The target, a KTSC domain-containing protein from Hyphomicrobiales, has a single phenylalanine. It sits in a loop just past a helix, and the starting design, a three-helix minibinder of 80 residues, laid its first helix against it. All structures and binding effects described here were inferred by computation, not observed in an experiment.

Target sequence: MTDHKISMPHRHTVRYEEDDLILEYEVELSAHGIILYNRAPKVVSGDRISCPDRADIIAEWLRSKFSNVKVDTSLPR

Starting binder: SERRERRRLRRRLERLQAAFIIILVNADLSAKPESKAALDRAWAAVENPRSSLREIRRAIREFEREVRRLRREAERRARQ

Here is the predicted structure of the unmutated complex.
């Protein structure tokens, strides 16, 4: 079982920390809640080749704090 | 003009919402139903073209009180 920490360094970014893995996802705040963009998160720390997808964990965590979180899975560049 | 003031009020609500969400996330706090309701009412007022400026300002002030309350709670937790 792995502990993680979720934080927002500023209003456009959600930071996910798990062991030595640090990811930063782009978010957008609007009247309809939060859009979490699941497209090529920034790997601040950790193995970029085996970087796991953590968007669903982040979205469920955000929903526990408030509602209306949408994950946008736009194609990578 | 009224259109310019409505834009200004919308931007204020956007900033308050951002502060609210950032505090919740960083302090690991959950939004109370009353706070969610105040945010919803503020957006409803801002997005309704028939809302008066007074109605919009009132709804935003109600939500701002919730943000200030949450900020104080988060500050207390940070000191402990």
């Amino acid at each position: 079982m792995t502990d993680h920490k979720i934080s927002m360094p500023h209003r456009h970014t959600v930071r996910y920390e798990e062991d030595d893995l640090i990811l930063e996802y782009e978010v957008e705040l609007s009247a309809h809640g939060i859009i979490l963009y699941n497209r090529a998160p920034k790997v601040v720390s950790g193995d970029r080749i085996s970087c796991p997808d953590r968007a669903d964990i982040i979205a469920e965590w955000l929903r526990s704090k408030f509602s209306n979180v949408k994950v946008d899975t736009s194609l990578p560049r | 003009s009224e259109r310019r003031e409505r834009r200004r009020l919308r931007r204020r609500l956007e900033r308050l919402q951002a502060a609210f969400i950032i505090i919740l996330v960083n302090a690991d706090l959950s939004a109370k139903p009353e706070s969610k309701a105040a945010l919803d009412r503020a957006w409803a007022a801002v997005e309704n073209p028939r809302s008066s400026l007074r109605e919009i300002r009132r709804a935003i002030r109600e939500f701002e009180r919730e943000v200030r309350r949450l900020r104080r709670e988060a500050e207390r937790r940070a000191r402990q």

Each round altered the baseline, meaning the best binder up to that point.

## Round 1: position 21

Changing isoleucine 21 to valine was predicted to favor binding, and it became the baseline. From the binder's first helix, isoleucine had rested against the target's Leu29, Ile34 and Phe66. Valine, one carbon smaller, traded Ile34 for Met8 and kept the rest, suggesting that a compact side chain sat more comfortably in this hydrophobic patch.

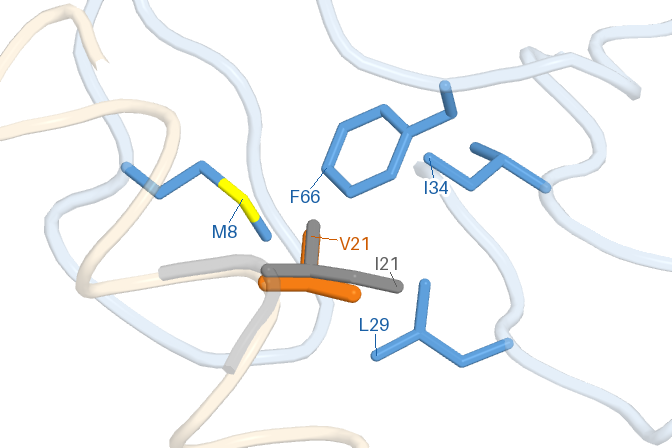
Isoleucine 21 (gray) to valine (orange), with the target's Met8, Leu29, Ile34 and Phe66 in blue. Dashes in these pictures mark polar contacts in a single prediction; only those that persist from model to model count as bonds in the text.

## Round 2: position 17

With glutamine 17 changed to threonine, the binder was expected to grip the target far less tightly than the baseline did. Glutamine had reached from the first helix to hydrogen-bond with the backbone of the target's Ser30, which threonine, probably too short, only grazed. The binder's Trp43 also lost that serine, and its Val21 shifted from the target's Met8 to Ile34.

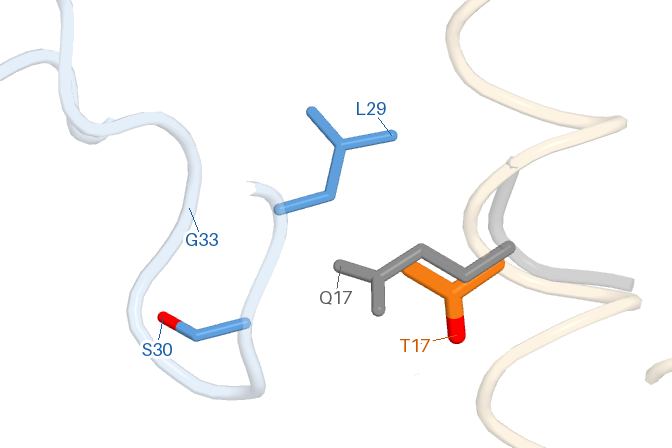
Glutamine 17 to threonine, beside the target's Leu29, Ser30 and Gly33.

## Round 3: position 68

Substituting arginine 68 to glutamate left predicted affinity about the same, so the baseline stood. Neither side chain made lasting contact with the target from the third helix, which may be why reversing the charge mattered so little.

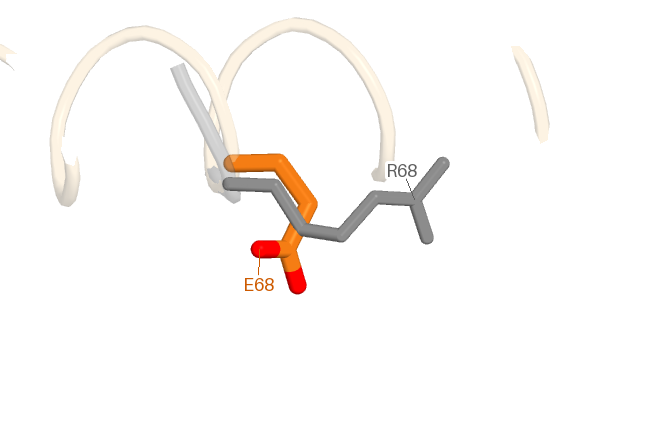
Arginine 68 to glutamate, with no target residue close enough to show.

## Round 4: position 21

Valine 21 to methionine was computed to be unfavorable, and valine stayed. Methionine met the target's Leu29, Ile34 and Phe66 but not Met8, just as the original isoleucine had. Both larger residues trailed valine, so being hydrophobic was apparently not enough here: size seemed to count too.

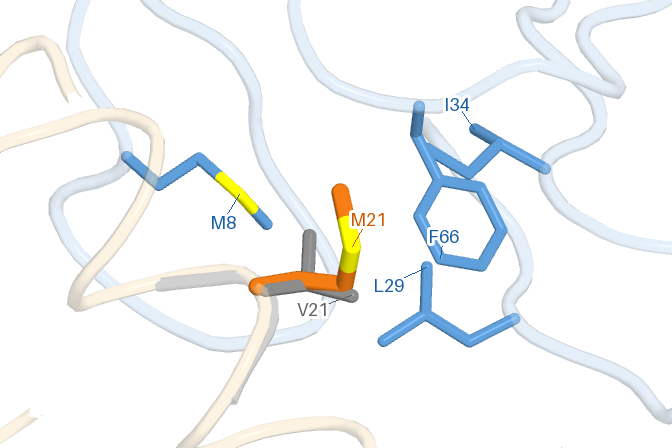
Valine 21 to methionine, among the target's Met8, Leu29, Ile34 and Phe66.

## Round 5: position 30

The binder bearing serine 30 to threonine was modelled to hold the target about as tightly as the baseline, and was not kept. In the loop after the first helix, serine had hydrogen-bonded to the backbone of the target's Ser64. Threonine, with its extra methyl group, leaned on the target's Lys65 instead, perhaps an even trade.

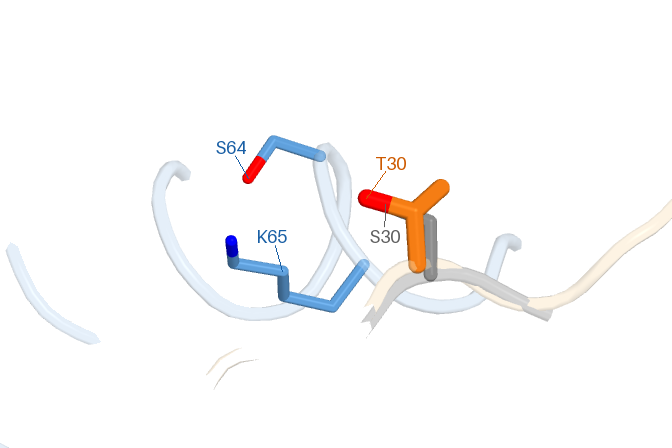
Serine 30 to threonine, near the target's Ser64 and Lys65.

## Round 6: position 47

Glutamate 47 to histidine made little difference to predicted binding strength, and glutamate remained. Acid and ring alike only brushed the target's Ala31, consistent with this second-helix position lying at the fringe of the interface.

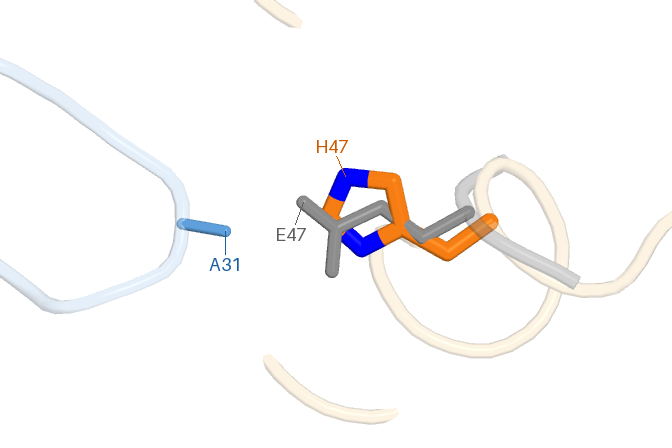
Glutamate 47 to histidine, near the target's Ala31.

## Round 7: positions 25 and 43

Together, valine 25 to isoleucine and tryptophan 43 to serine were strongly unfavorable for predicted binding. On the first helix, valine had nestled against the target's Ile6, Ser7, Met8 and Trp61; isoleucine lost Ile6 and added Leu62 and Phe66. On the second helix, tryptophan had covered the target's Ser30 and Ala31, whereas serine scarcely reached Ala31.

The binder's Val21 also left the target's Met8, and the binder's loop lost its hydrogen bonds to the target's Ser64 and Lys65. Crowding at 25, the missing ring at 43, or both could have been responsible.

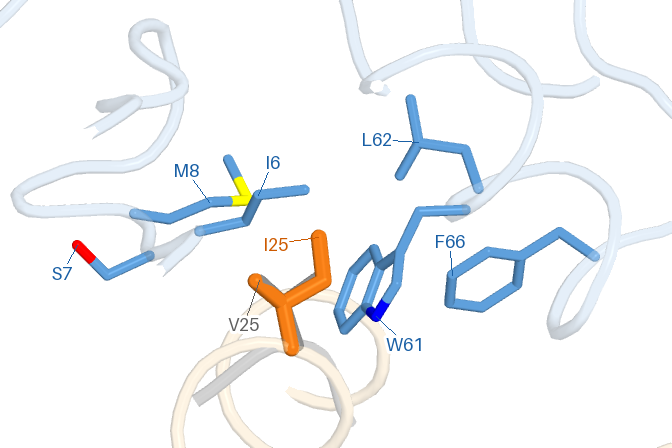
Valine 25 to isoleucine, with the target's Ile6, Ser7, Met8, Trp61, Leu62 and Phe66.

## Round 8: position 24

With leucine 24 changed to phenylalanine, the binder was predicted to engage far more loosely than the baseline. Both side chains lay against the target's Phe66, but the binder's nearby loop let go: its Ser30 and Ala31 lost their hydrogen bonds to the backbone of the target's Ser64 and Lys65. A bulky ring near the end of the first helix may have wedged the surfaces apart.

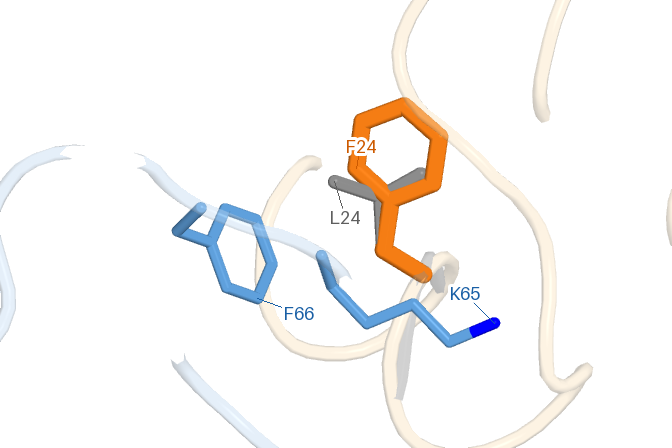
Leucine 24 to phenylalanine, beside the target's Lys65 and Phe66.

## Round 9: position 25

Valine 25 to threonine lowered the expected affinity. Threonine kept the target's Ser7, Met8 and Trp61 but lost Ile6, and the binder's Ser30 no longer bonded to the target's Ser64. Threonine has nearly valine's shape, with a hydroxyl replacing a methyl, so the likely cost was placing a polar group in largely oily surroundings.

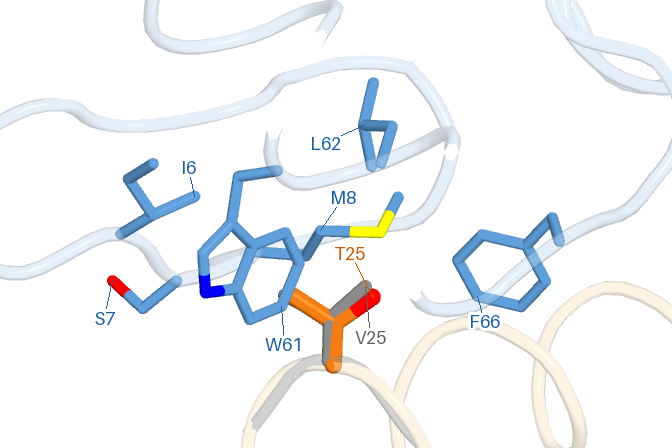
Valine 25 to threonine, with the target's Ile6, Ser7, Met8, Trp61, Leu62 and Phe66.

## Round 10: positions 26 and 29

Pairing asparagine 26 to glutamate with leucine 29 to lysine was computed to be highly unfavorable. The asparagine, on the first helix, had hydrogen-bonded to the backbone of the target's Met8, while the loop leucine skimmed the target's Lys65. The altered binder could not be placed reliably on the target. Glutamate cannot donate a hydrogen bond as asparagine can, and lysine might repel Lys65, but neither substitution was tested alone.

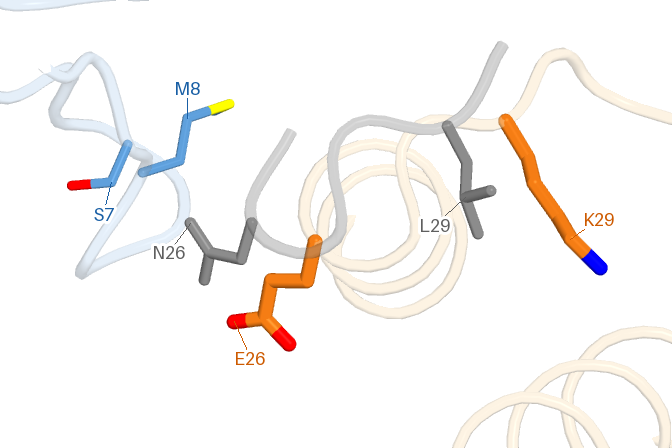
Asparagine 26 to glutamate and leucine 29 to lysine, with the target's Ser7 and Met8.

## Round 11: position 47

The binder carrying glutamate 47 to aspartate was expected to bind about as tightly as the baseline, which stayed in place. The shorter side chain preserved both the negative charge and the glancing contact with the target's Ala31.

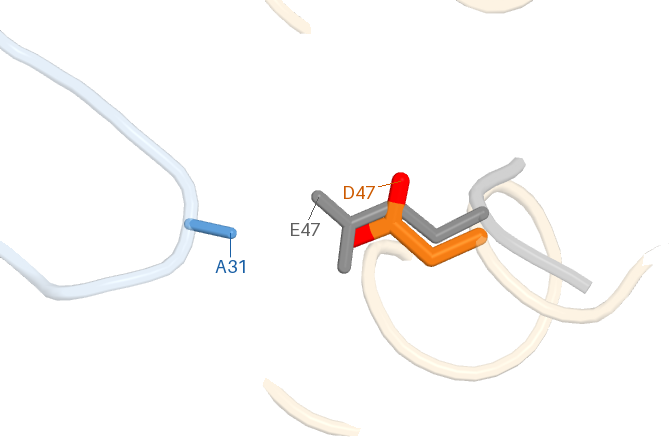
Glutamate 47 to aspartate, near the target's Ala31.

## Round 12: position 22

Isoleucine 22 to serine made the binder far weaker in prediction. From the first helix, isoleucine had pressed against Met8, His10 and Arg11 in a target loop; with serine, no trustworthy binding arrangement emerged. A small polar residue probably could not replace the hydrocarbon surface that this loop had rested on.

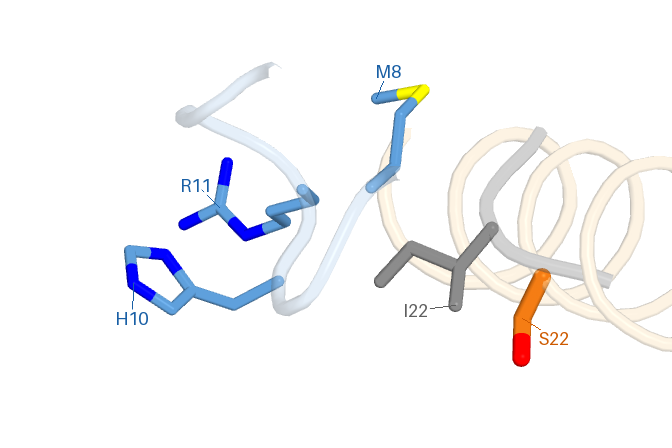
Isoleucine 22 to serine, beside the target's Met8, His10 and Arg11.

## Round 13: positions 36 and 77

Lysine 36 to alanine, combined with arginine 77 to lysine, was predicted to be favorable, and both entered the baseline. On the second helix, Lys36 had lightly touched the target's Ser67, while alanine made no persistent contact. Position 77, on the third helix, had none before or after. These contacts did not explain the gain, and neither substitution could be credited alone.

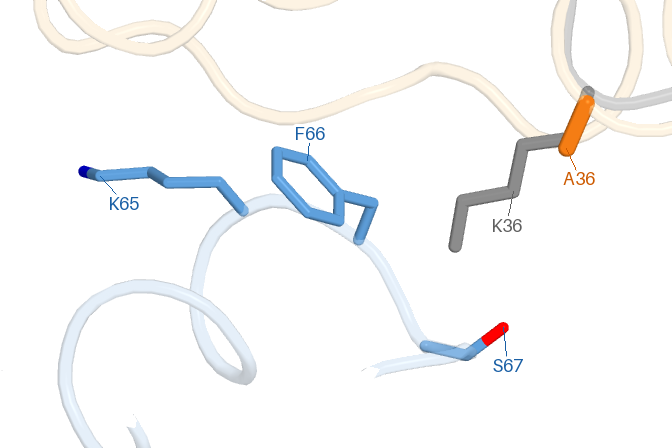
Lysine 36 to alanine, with the target's Lys65, Phe66 and Ser67.

## Round 14: positions 22 and 31

A binder with isoleucine 22 to phenylalanine and alanine 31 to valine was modelled to engage far less tightly than the baseline. Isoleucine had fitted against the target's Met8, His10 and Arg11, and the loop alanine had shared a backbone-to-backbone hydrogen bond with the target's Lys65. Afterwards, the binder's placement was too uncertain to read contacts from. The ring may have been too large, or the branched valine may have distorted the loop.

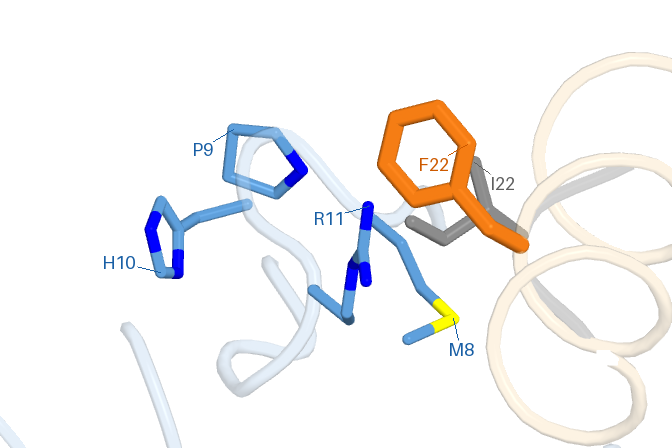
Isoleucine 22 to phenylalanine, beside the target's Met8, Pro9, His10 and Arg11.

## Round 15: position 70

Leucine 70 to valine raised predicted affinity and was carried forward. This third-helix position had no stable contact with the target in either form, yet new packing appeared elsewhere: the binder's Gln17, Ser30 and Ala31 settled against the target's Leu29, Lys65 and Phe66, respectively. The smaller side chain may have acted indirectly, by adjusting how the binder's helices sat together.

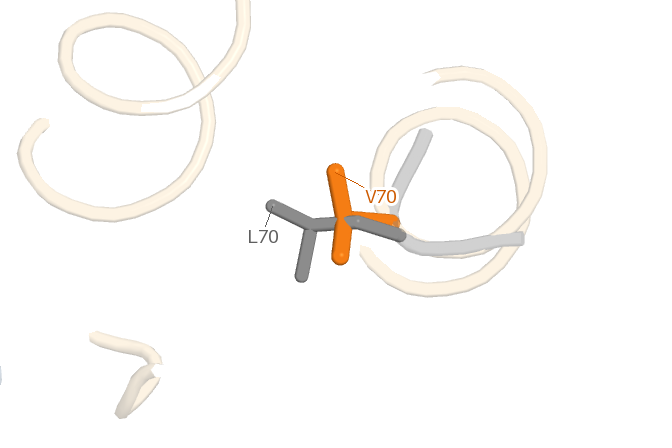
Leucine 70 to valine, with no target residue near enough to draw.

## Round 16: positions 15 and 25

Arginine 15 to aspartate plus valine 25 to glutamate weighed heavily against binding in the prediction. The first-helix arginine had only grazed the target's Arg11, whereas valine by now lay among the target's Ile6, Ser7, Met8, Trp61 and Phe66. The variant gave no dependable model of the complex. Burying a charge at 25 was a plausible cause, given threonine's result there, though the aspartate's share remained unknown.

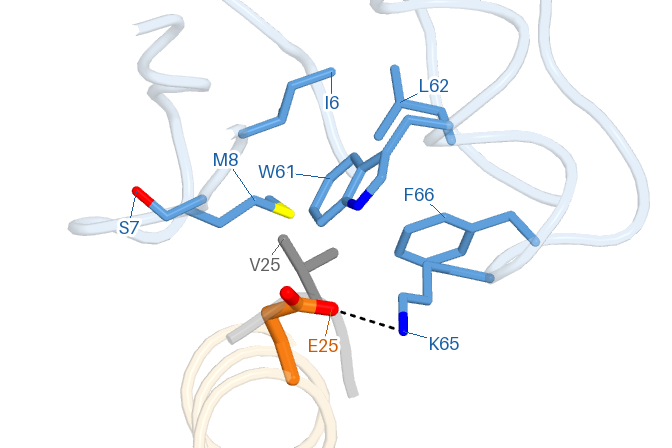
Valine 25 to glutamate, with target residues including Ile6, Met8, Trp61 and Phe66.

## Round 17: position 47

Tried on the newer baseline, glutamate 47 to aspartate again gave about the same computed grip and was not adopted. Either acid merely skirted the target's Ala31, so the intervening substitutions had apparently left this position peripheral.

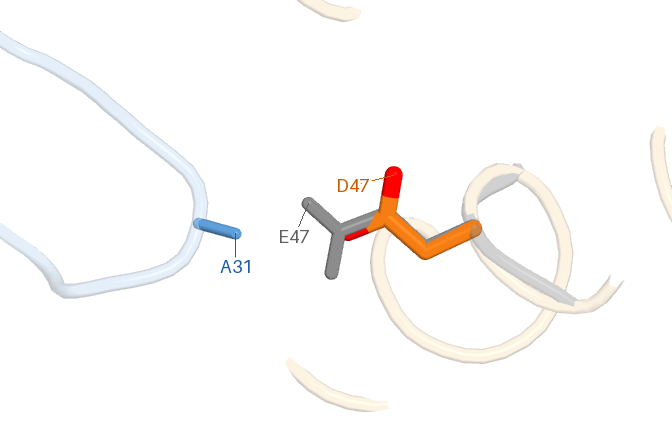
Glutamate 47 to aspartate, alongside the target's Ala31.

## Round 18: position 15

Arginine 15 to tyrosine left expected affinity roughly level, and arginine stayed. Its faint contact with the target's Arg11 disappeared, and tyrosine formed nothing steady in its place. Neither that contact nor the positive charge seemed essential.

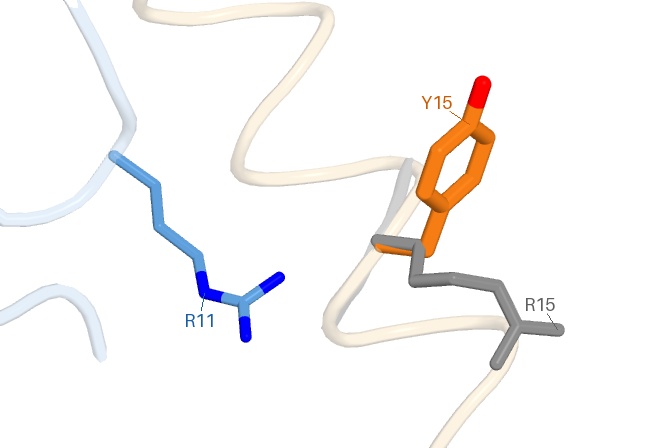
Arginine 15 to tyrosine, near the target's Arg11.

## Round 19: position 28

Aspartate 28 to phenylalanine was predicted to be very unfavorable. The aspartate, in the binder's loop, had formed a salt bridge with the target's Lys65; phenylalanine instead lay against that lysine and the target's Trp61. The binder's Ser30 lost its hold on the target's Ser64 and Lys65, and its Val21 lost the target's Ile34. Aromatic packing apparently could not make up for the missing charge pair and the disturbance around it.

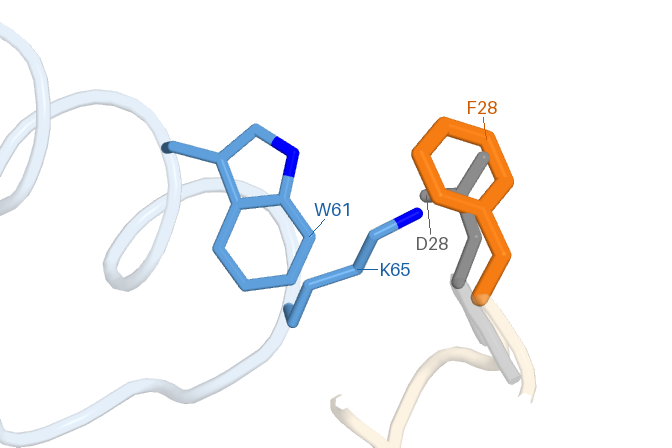
Aspartate 28 to phenylalanine, beside the target's Trp61 and Lys65.

## The final design

The best design was the one from round 15, combining isoleucine 21 to valine, lysine 36 to alanine, leucine 70 to valine and arginine 77 to lysine. It was predicted to bind far better than the starting design, and its interface was modelled with confidence.

Final binder: SERRERRRLRRRLERLQAAFVIILVNADLSAKPESAAALDRAWAAVENPRSSLREIRRAIREFEREVRRVRREAERKARQ

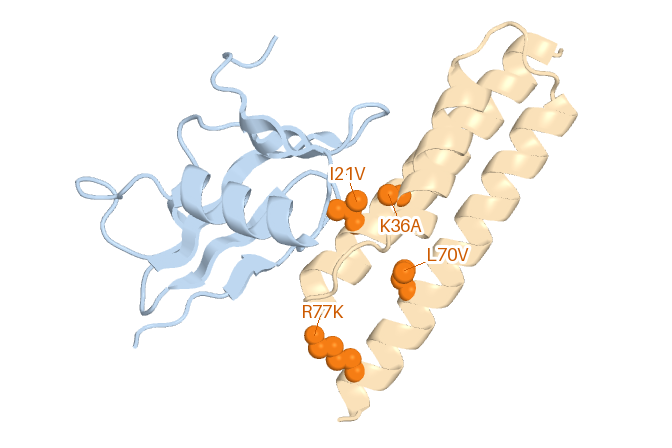
The final complex, with the target in pale blue, the binder in pale orange and side chains that differ from the start as orange spheres.

## What this target wants

The predictions favored closely sized aliphatic side chains along the binder's first helix: Val21 against the target's Met8, Leu29, Ile34 and Phe66; Ile22 against its Met8, His10 and Arg11; Leu24 against its Phe66; and Val25 in the patch around its Trp61. Extra bulk at 21 or 24 fared worse, as did small polar residues at 22 or 25.

Around that core, the models favored polar groups able to reach their partners. The binder's Gln17 and Asn26 bonded to the target's backbone at Ser30 and Met8, its acidic Asp28 paired with the target's Lys65, and its loop bonded to the backbone of the target's Ser64 and Lys65. Threonine was tolerated at binder position 30, but shortening Gln17 or replacing Asp28 with a ring was costly. The binder's Asn26, Ala31 and Trp43 also looked worth preserving, although each was changed only alongside another residue.

Binder positions 15, 47 and 68 accepted the single substitutions tried, and gains came from valine at 70 and the pair at 36 and 77. The predictions thus favored exploring outside the main contact surface, while keeping the hydrophobic core snug and its polar rim intact.